# Designing a minibinder for Bet v 4

The target is the polcalcin Bet v 4.

Target sequence: MADDHPQDKAERERIFKRFDANGDGKISAAELGEALKTLGSITPDEVKHMMAEIDTDGDGFISFQEFTDFGRANRGLLKDVAKIF

Starting binder: SNIAAETALILLFLYMRVNAQASKENLKILRKQLKNAANHLDEELRRDIESIIKDIDKIIKEAKSDREVKRMSKKMMRKLKRLIRKIVRKVLNQ

Predicted structure:
Amino acid sequence: MADDHPQDKAERERIFKRFDANGDGKISAAELGEALKTLGSITPDEVKHMMAEIDTDGDGFISFQEFTDFGRANRGLLKDVAKIF
Amino acid sequence: SNIAAETALILLFLYMRVNAQASKENLKILRKQLKNAANHLDEELRRDIESIIKDIDKIIKEAKSDREVKRMSKKMMRKLKRLIRKIVRKVLNQ
Repeated sequence: MADDHPQDKAERERIFKRFDANGDGKISAAELGEALKTLGSITPDEVKHMMAEIDTDGDGFISFQEFTDFGRANRGLLKDVAKIF
Repeated sequence: SNIAAETALILLFLYMRVNAQASKENLKILRKQLKNAANHLDEELRRDIESIIKDIDKIIKEAKSDREVKRMSKKMMRKLKRLIRKIVRKVLNQ
């Protein structure tokens, strides 16, 4: 099992916090919907679909661990985006 | 707030979702958000987005399973990754 560098974890946390507005370590459907609306219209059904496919334990939230798994597989991309936040 | 920075963040999230689960439904949502993003970006980035949307439209039309969506999406996903990085570079150079 690979260990993270502290900077890699901090970069993932910085990006995750852009979605996790209330700081509870989870991204709700409402938070995701607000973020996605930044670019233009999106329907509640589209947001619900995105949540349903991510929400592996059925609690209506995306956890930091699910985001961490992606970040480990895609470190370069995540590091680049983290530079602007 | 910087709309270009927010665009990079949202496209990163959508890249993550399609990478985790390639499906026609996820591609339709990605397509919609790419169209929305194009309204806020410069002509160079808009052309890159149009190229990705053409790839998505072909996949939606032709793929017959999620396995085929994943296989057919590899090139489109590389283009999306490059787009995100190009947006980041433009934000950092402002």

Every structure here is a model, and every verdict on binding is a prediction computed from it rather than a measurement.

## Leu9→Ile/Asn26→Tyr

What happens with a leucine isomer in the binder's first helix and an aromatic ring in its second? The pair is predicted to be very harmful. Leu9 lies against the target's Arg18, Phe19 and Phe85, while Asn26 only grazes its His49, Met50 and Glu53. The variant has no reliable bound model, and either change could be responsible.

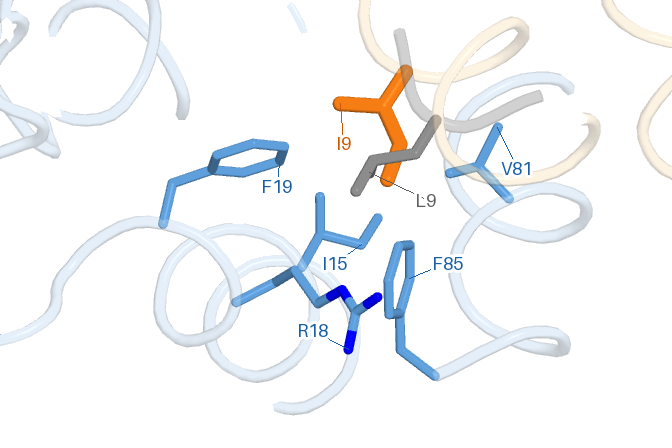
Leu9→Ile near the target's Arg18, Phe19 and Phe85, with the old side chain gray, the new one orange and target residues blue. Here and below, any dashes link polar atoms that lie close in one sampled model; the discussion ignores those that don't recur across predictions.

## Tyr15→Trp/Ile29→Tyr

Is there room for two larger side chains? Together they are predicted to do great harm. Binder Tyr15 rests on the target's Phe70 and Leu77, and Ile29 on its Glu46, His49 and Met50. Crowding is plausible, but no dependable complex emerges to show it.

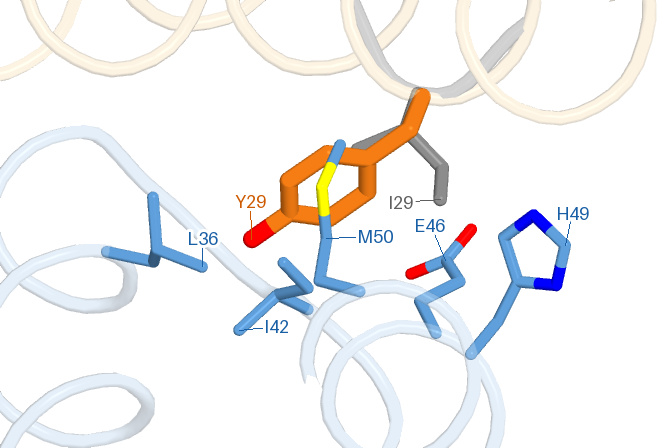
Ile29→Tyr overlaid on the lead's pose, near the target's Glu46, His49 and Met50.

## Gln21→Leu

Can this binder loop take a hydrophobic residue? Leucine is predicted to be severely harmful, leaving the binding mode uncertain. Gln21 lies against the target's Glu53, whose carboxylate may prefer a polar neighbor.

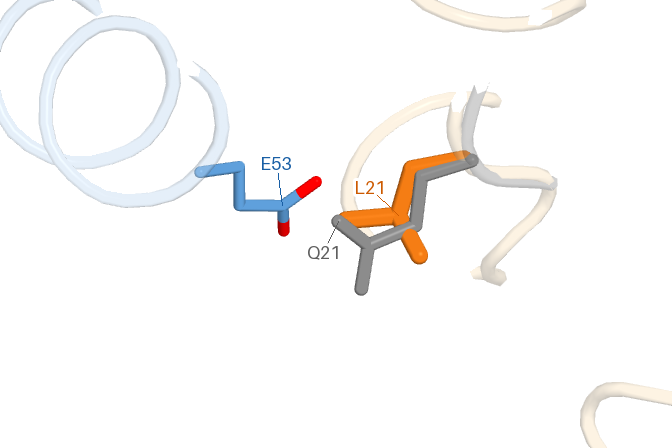
Gln21→Leu overlaid on the lead's pose, beside the target's Glu53.

## Leu14→Met

Does one nonpolar side chain stand in for another in helix 1? The prediction is that methionine is very harmful, with no convincing fit. Binder Leu14 meets the target's Leu36 and Met50, which may suit a compact branch better than a long, flexible chain.

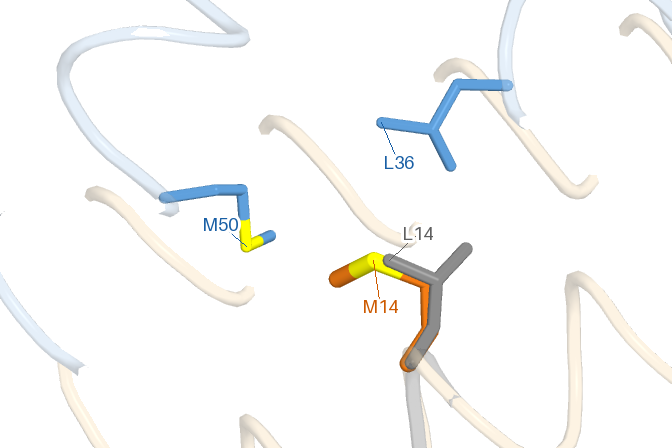
Leu14→Met overlaid on the lead's pose, near the target's Leu36 and Met50.

## Met16→Glu/Gln21→Asn

How about an acid in helix 1 and a shorter amide in the loop? This variant is predicted to be highly harmful and cannot be placed reliably. Met16 sits on the target's Phe67 and Phe70, probably a costly place to bury a charge. Shortening Gln21 could also weaken its contact with target Glu53.

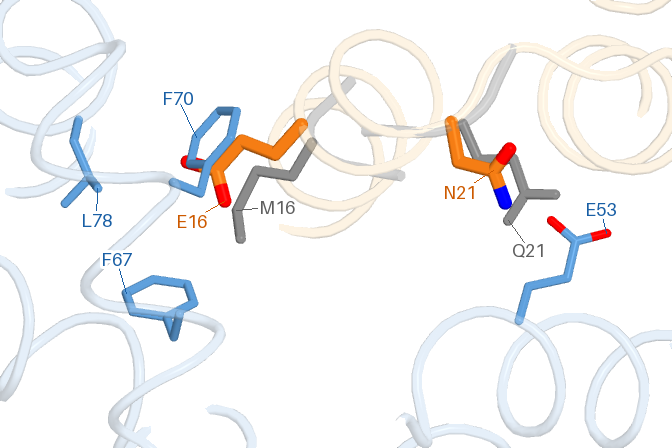
Met16→Glu/Gln21→Asn overlaid on the lead's pose, with the target's Glu53, Phe67 and Phe70.

## Lys32→Val

Can helix 2 trade a lysine for something small and neutral? Heavy harm is predicted. Binder Lys32 forms a salt bridge with the target's Glu46, which valine cannot make, and no credible complex results.

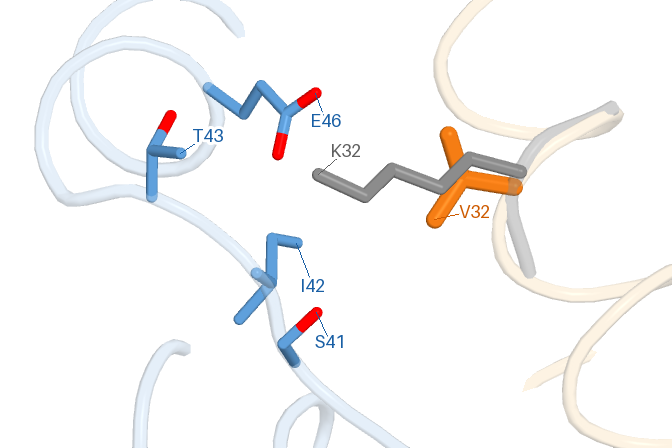
Lys32→Val overlaid on the lead's pose, near the target's Thr43 and Glu46.

## Lys32→Leu

Would leucine, which suits helices better, fare differently? It too is predicted to be very harmful, with an unresolved binding mode. Like valine, it offers the target's Glu46 no polar partner.

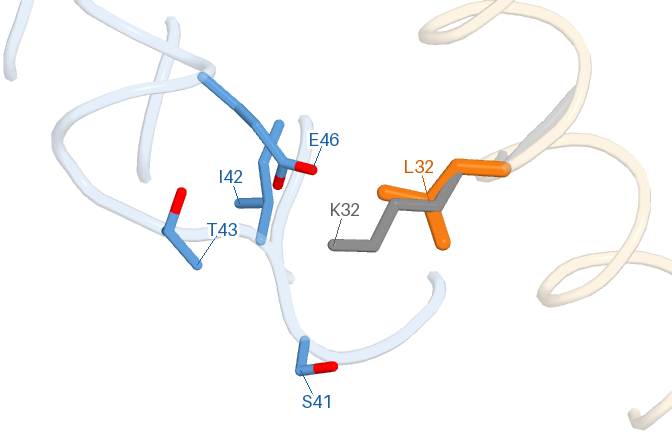
Lys32→Leu near the target's Ile42, Thr43 and Glu46.

## Lys32→Glu/Leu92→Ile

What if that charge is reversed and a leucine in helix 4 is swapped for its isomer? The combination is predicted to be strongly harmful and yields no trustworthy model. Binder Glu32 could repel target Glu46, but Leu92's fit against the target's Lys83 and Ile84 may suffer as well.

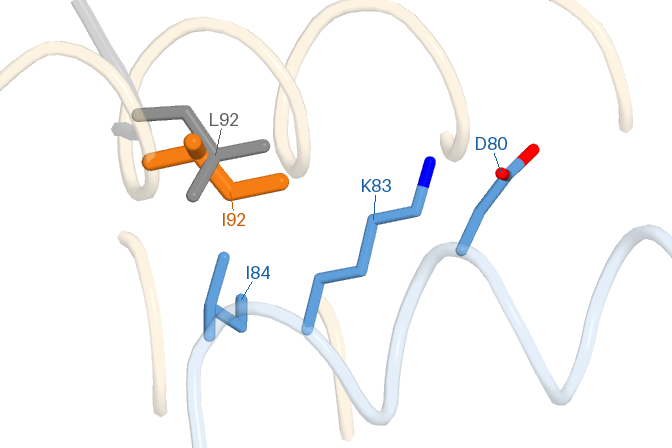
Leu92→Ile overlaid on the lead's pose, near the target's Lys83 and Ile84.

## Met16→Leu/His40→Val

Do branched aliphatic residues suit these sites in helices 1 and 2? Jointly they are predicted to be very harmful, and the placement is again unreliable. Leucine might fit the target's Phe67 and Phe70 less well than Met16 does. Valine, meanwhile, cannot reproduce His40's hydrogen bond to the backbone of target Leu39.

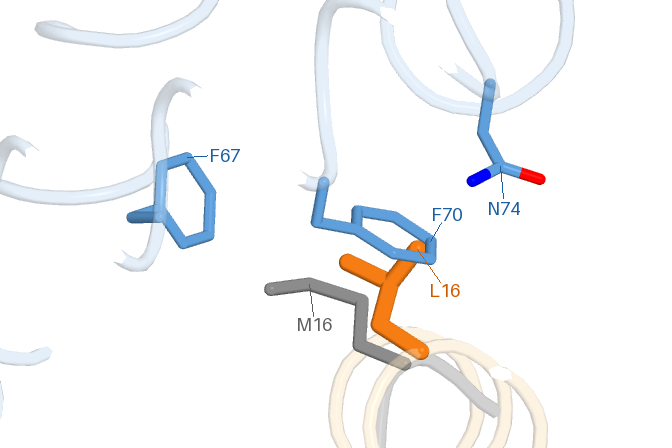
Met16→Leu overlaid on the lead's pose, near the target's Phe67, Phe70 and Asn74.

## Ile29→Trp

What does a large ring at binder position 29 do by itself? Tryptophan is predicted to cause severe harm, with no well-defined complex. The space by the target's Glu46, His49 and Met50 may be too tight, which would also fit the earlier tyrosine variant.

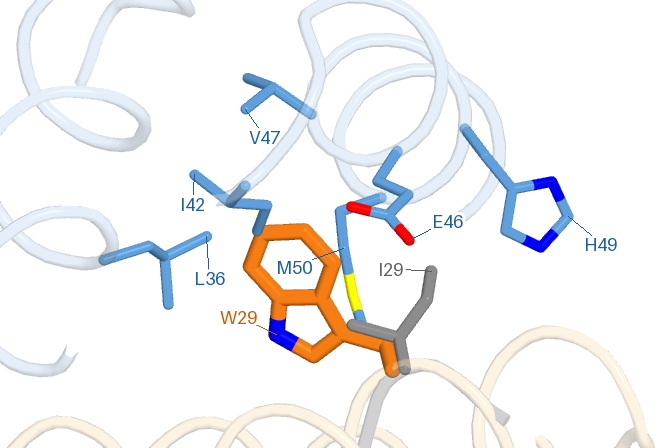
Ile29→Trp overlaid on the lead's pose, among the target's Glu46, His49 and Met50.

## Lys32→Arg

What if binder position 32 keeps its positive charge? Even arginine is predicted to be very harmful, with no dependable pose. It could in principle pair with target Glu46, so charge alone cannot explain these results. Lysine's slender shape may matter too.

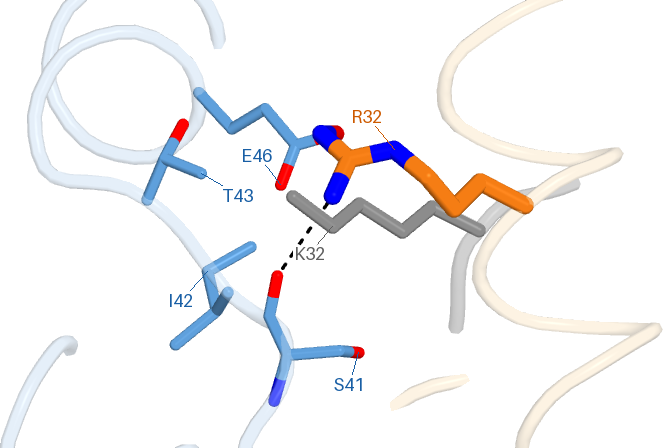
Lys32→Arg near the target's Ser41, Thr43 and Glu46.

## Phe13→Ile

Can an aliphatic residue replace this ring in helix 1? The change is predicted to be deeply harmful, and no firm binding mode remains. Binder Phe13 reaches the target's Phe19, Leu32 and Ile62, a hydrophobic pocket that isoleucine probably underfills.

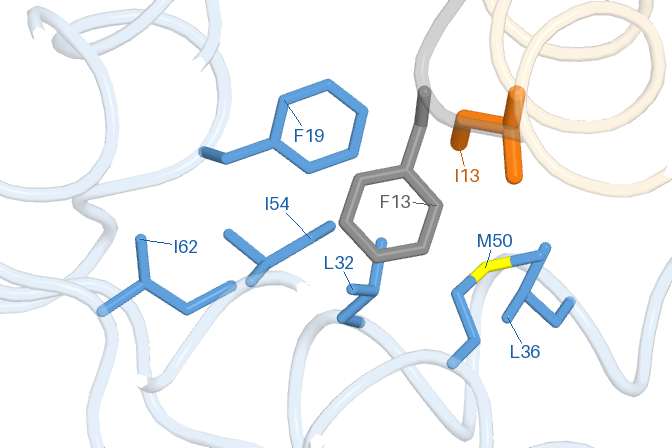
Phe13→Ile among the target's Phe19, Leu32 and Ile62.

## Ile10→Trp

Does more bulk suit the preceding turn of that helix? Great harm is predicted, with no credible fit. Binder Ile10 nestles among the target's Ala35, Leu36, Thr38 and Leu39, where an indole may be too large.

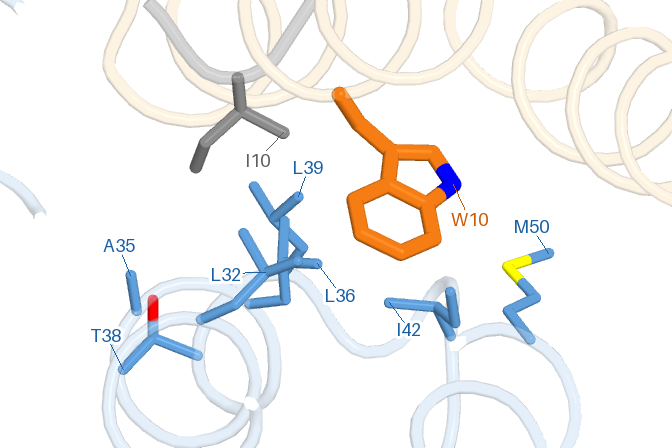
Ile10→Trp near the target's Ala35, Leu36, Thr38 and Leu39.

## Asn36→Gln

What does one extra methylene do in helix 2? It is predicted to be helpful, and this variant replaces the starting design as the current lead. Gln36 keeps asparagine's contacts with the target's Leu39 and Gly40 and adds hydrogen bonds to the backbone and side chain of its Ser41. The longer reach seems to bring the amide within range of this loop. Elsewhere, binder Leu12 gains contact with target Leu78.

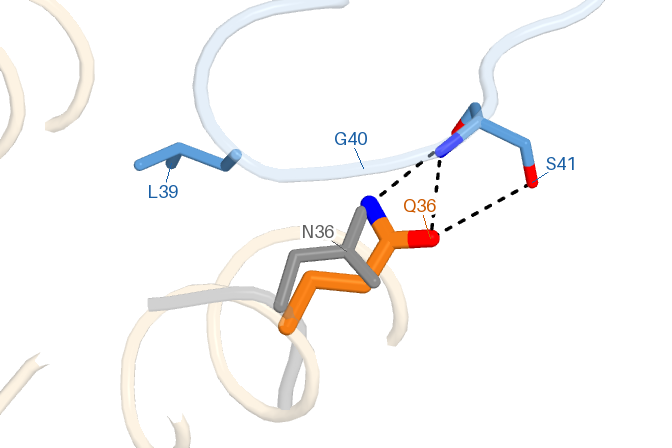
Asn36→Gln beside the target's Leu39, Gly40 and Ser41.

## Gln33→Phe

With Gln36 retained, does a ring belong one turn away? Phenylalanine is predicted to be very harmful. In the current lead, Gln33 touches target Leu36, and Phe33 reaches Leu39 too. Binder Ile29 also gains the target's Glu53 and Ile54. However, binder Thr7 and Ile10 lose target Leu39, and Ile10 loses Thr38, suggesting that the ring displaces helix 1's packing.

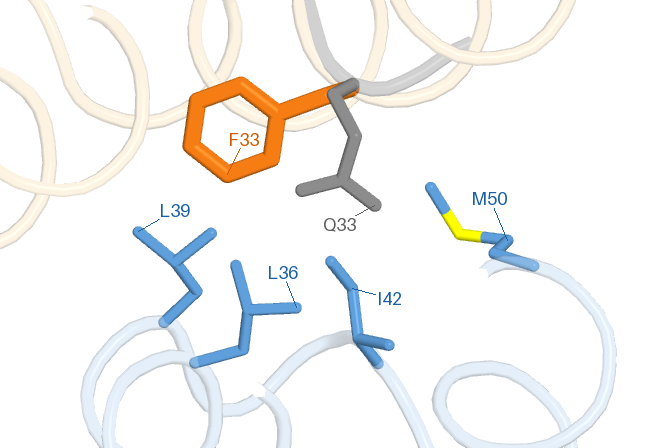
Gln33→Phe near the target's Leu36 and Leu39, with the old binder overlaid on the new pose.

## Ala20→Arg

Can the end of helix 1 carry a long, basic side chain? This is predicted to be severely harmful, leaving no reliable complex. Ala20 only brushes target Glu66, which already forms a salt bridge with binder Arg17. A second arginine might crowd or repel the first.

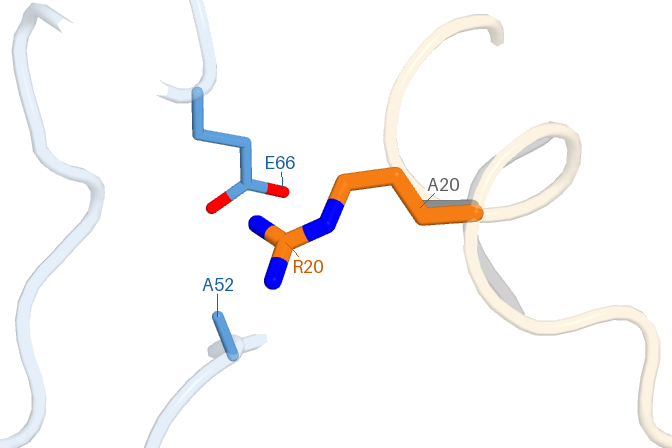
Ala20→Arg overlaid on the lead's pose, near the target's Ala52 and Glu66.

## Arg17→Leu/Ala20→Arg

And if the same change comes with a leucine at binder position 17? The pair is predicted to be helpful, and both changes join Gln36 in the current lead.

Arg17's salt bridge goes, as do its hydrogen bond to the backbone of target Met50 and its contact with target Ile62. Leu17 instead lies against the target's Met50, Glu53 and Phe70. Arg20 hydrogen-bonds to that Glu53's backbone and also rests on Phe70. The gain comes despite binder Thr7 losing target Leu39 and Ile10 losing Ala35.

Leucine thus makes Arg20 tolerable, perhaps by relieving crowding or repulsion. Whether Leu17 would help alone is untested.

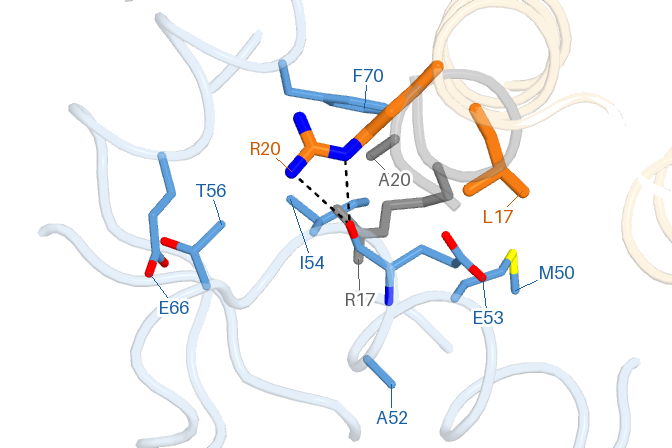
Arg17→Leu/Ala20→Arg among the target's Met50, Glu53, Glu66 and Phe70.

## Ala37→Asp

How does an acid fare next to binder Gln36? The predicted effect is very harmful, so the current lead stands. Ala37 just grazes target Leu39, and Asp37 finds no stable partner. Binder Gln36 loses target Leu39, Leu17 loses Phe70, and Glu6 shifts from Thr38 to Leu39. New hydrogen bonds, from binder Asn26 to target Glu53 and from Lys32 to the target's Ser41 backbone, apparently do not compensate. A charge beside a hydrophobic residue may unsettle the fit.

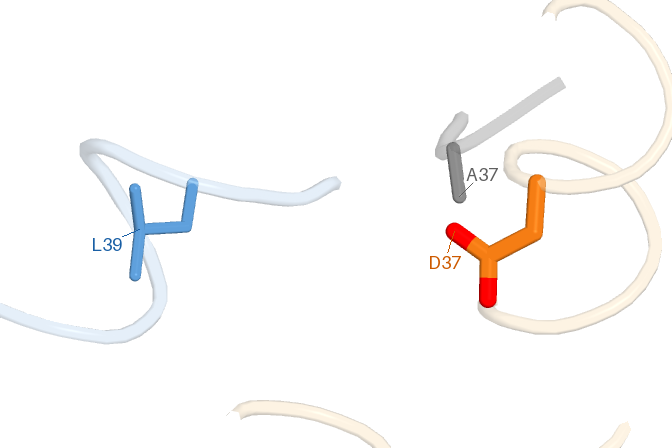
Ala37→Asp beside the target's Leu39.

## What Bet v 4 asks of a binder

The best design carries Arg17→Leu/Ala20→Arg/Asn36→Gln. It is predicted to bind far better than the starting design, with a confidently modeled interface.

Final binder: SNIAAETALILLFLYMLVNRQASKENLKILRKQLKQAANHLDEELRRDIESIIKDIDKIIKEAKSDREVKRMSKKMMRKLKRLIRKIVRKVLNQ

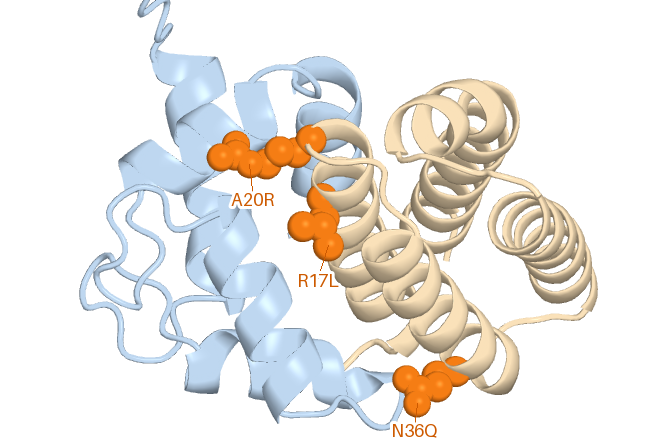
The whole final complex, with the target pale blue, the binder pale orange and the changed side chains as orange spheres.

The predictions favor a closely fitted hydrophobic core on binder helix 1. Phe13 supplies a ring to the target's Phe19, Leu32, Ile54 and Phe70, while Ile10 covers its Leu36 and Leu39. Binder Leu9, Leu12, Tyr15 and Met16 extend this surface, and Ile84, Val88, Val91 and Leu92 in helix 4 cover the target's last helix, though none of these was changed alone.

Around that core, the models favor polar side chains of the right reach: binder Gln36 for target Ser41, Lys32 for Glu46, and Gln21 beside Glu53. Arginine at binder position 20 is favored in company with Leu17.

They argue against bulky rings at binder positions 10, 29 and 33, isoleucine at 13, leucine at 21, an acid at 37, and neighboring arginines at 17 and 20. Even the conservative Leu14→Met and Lys32→Arg are disfavored, so shape appears to matter here as much as chemical class.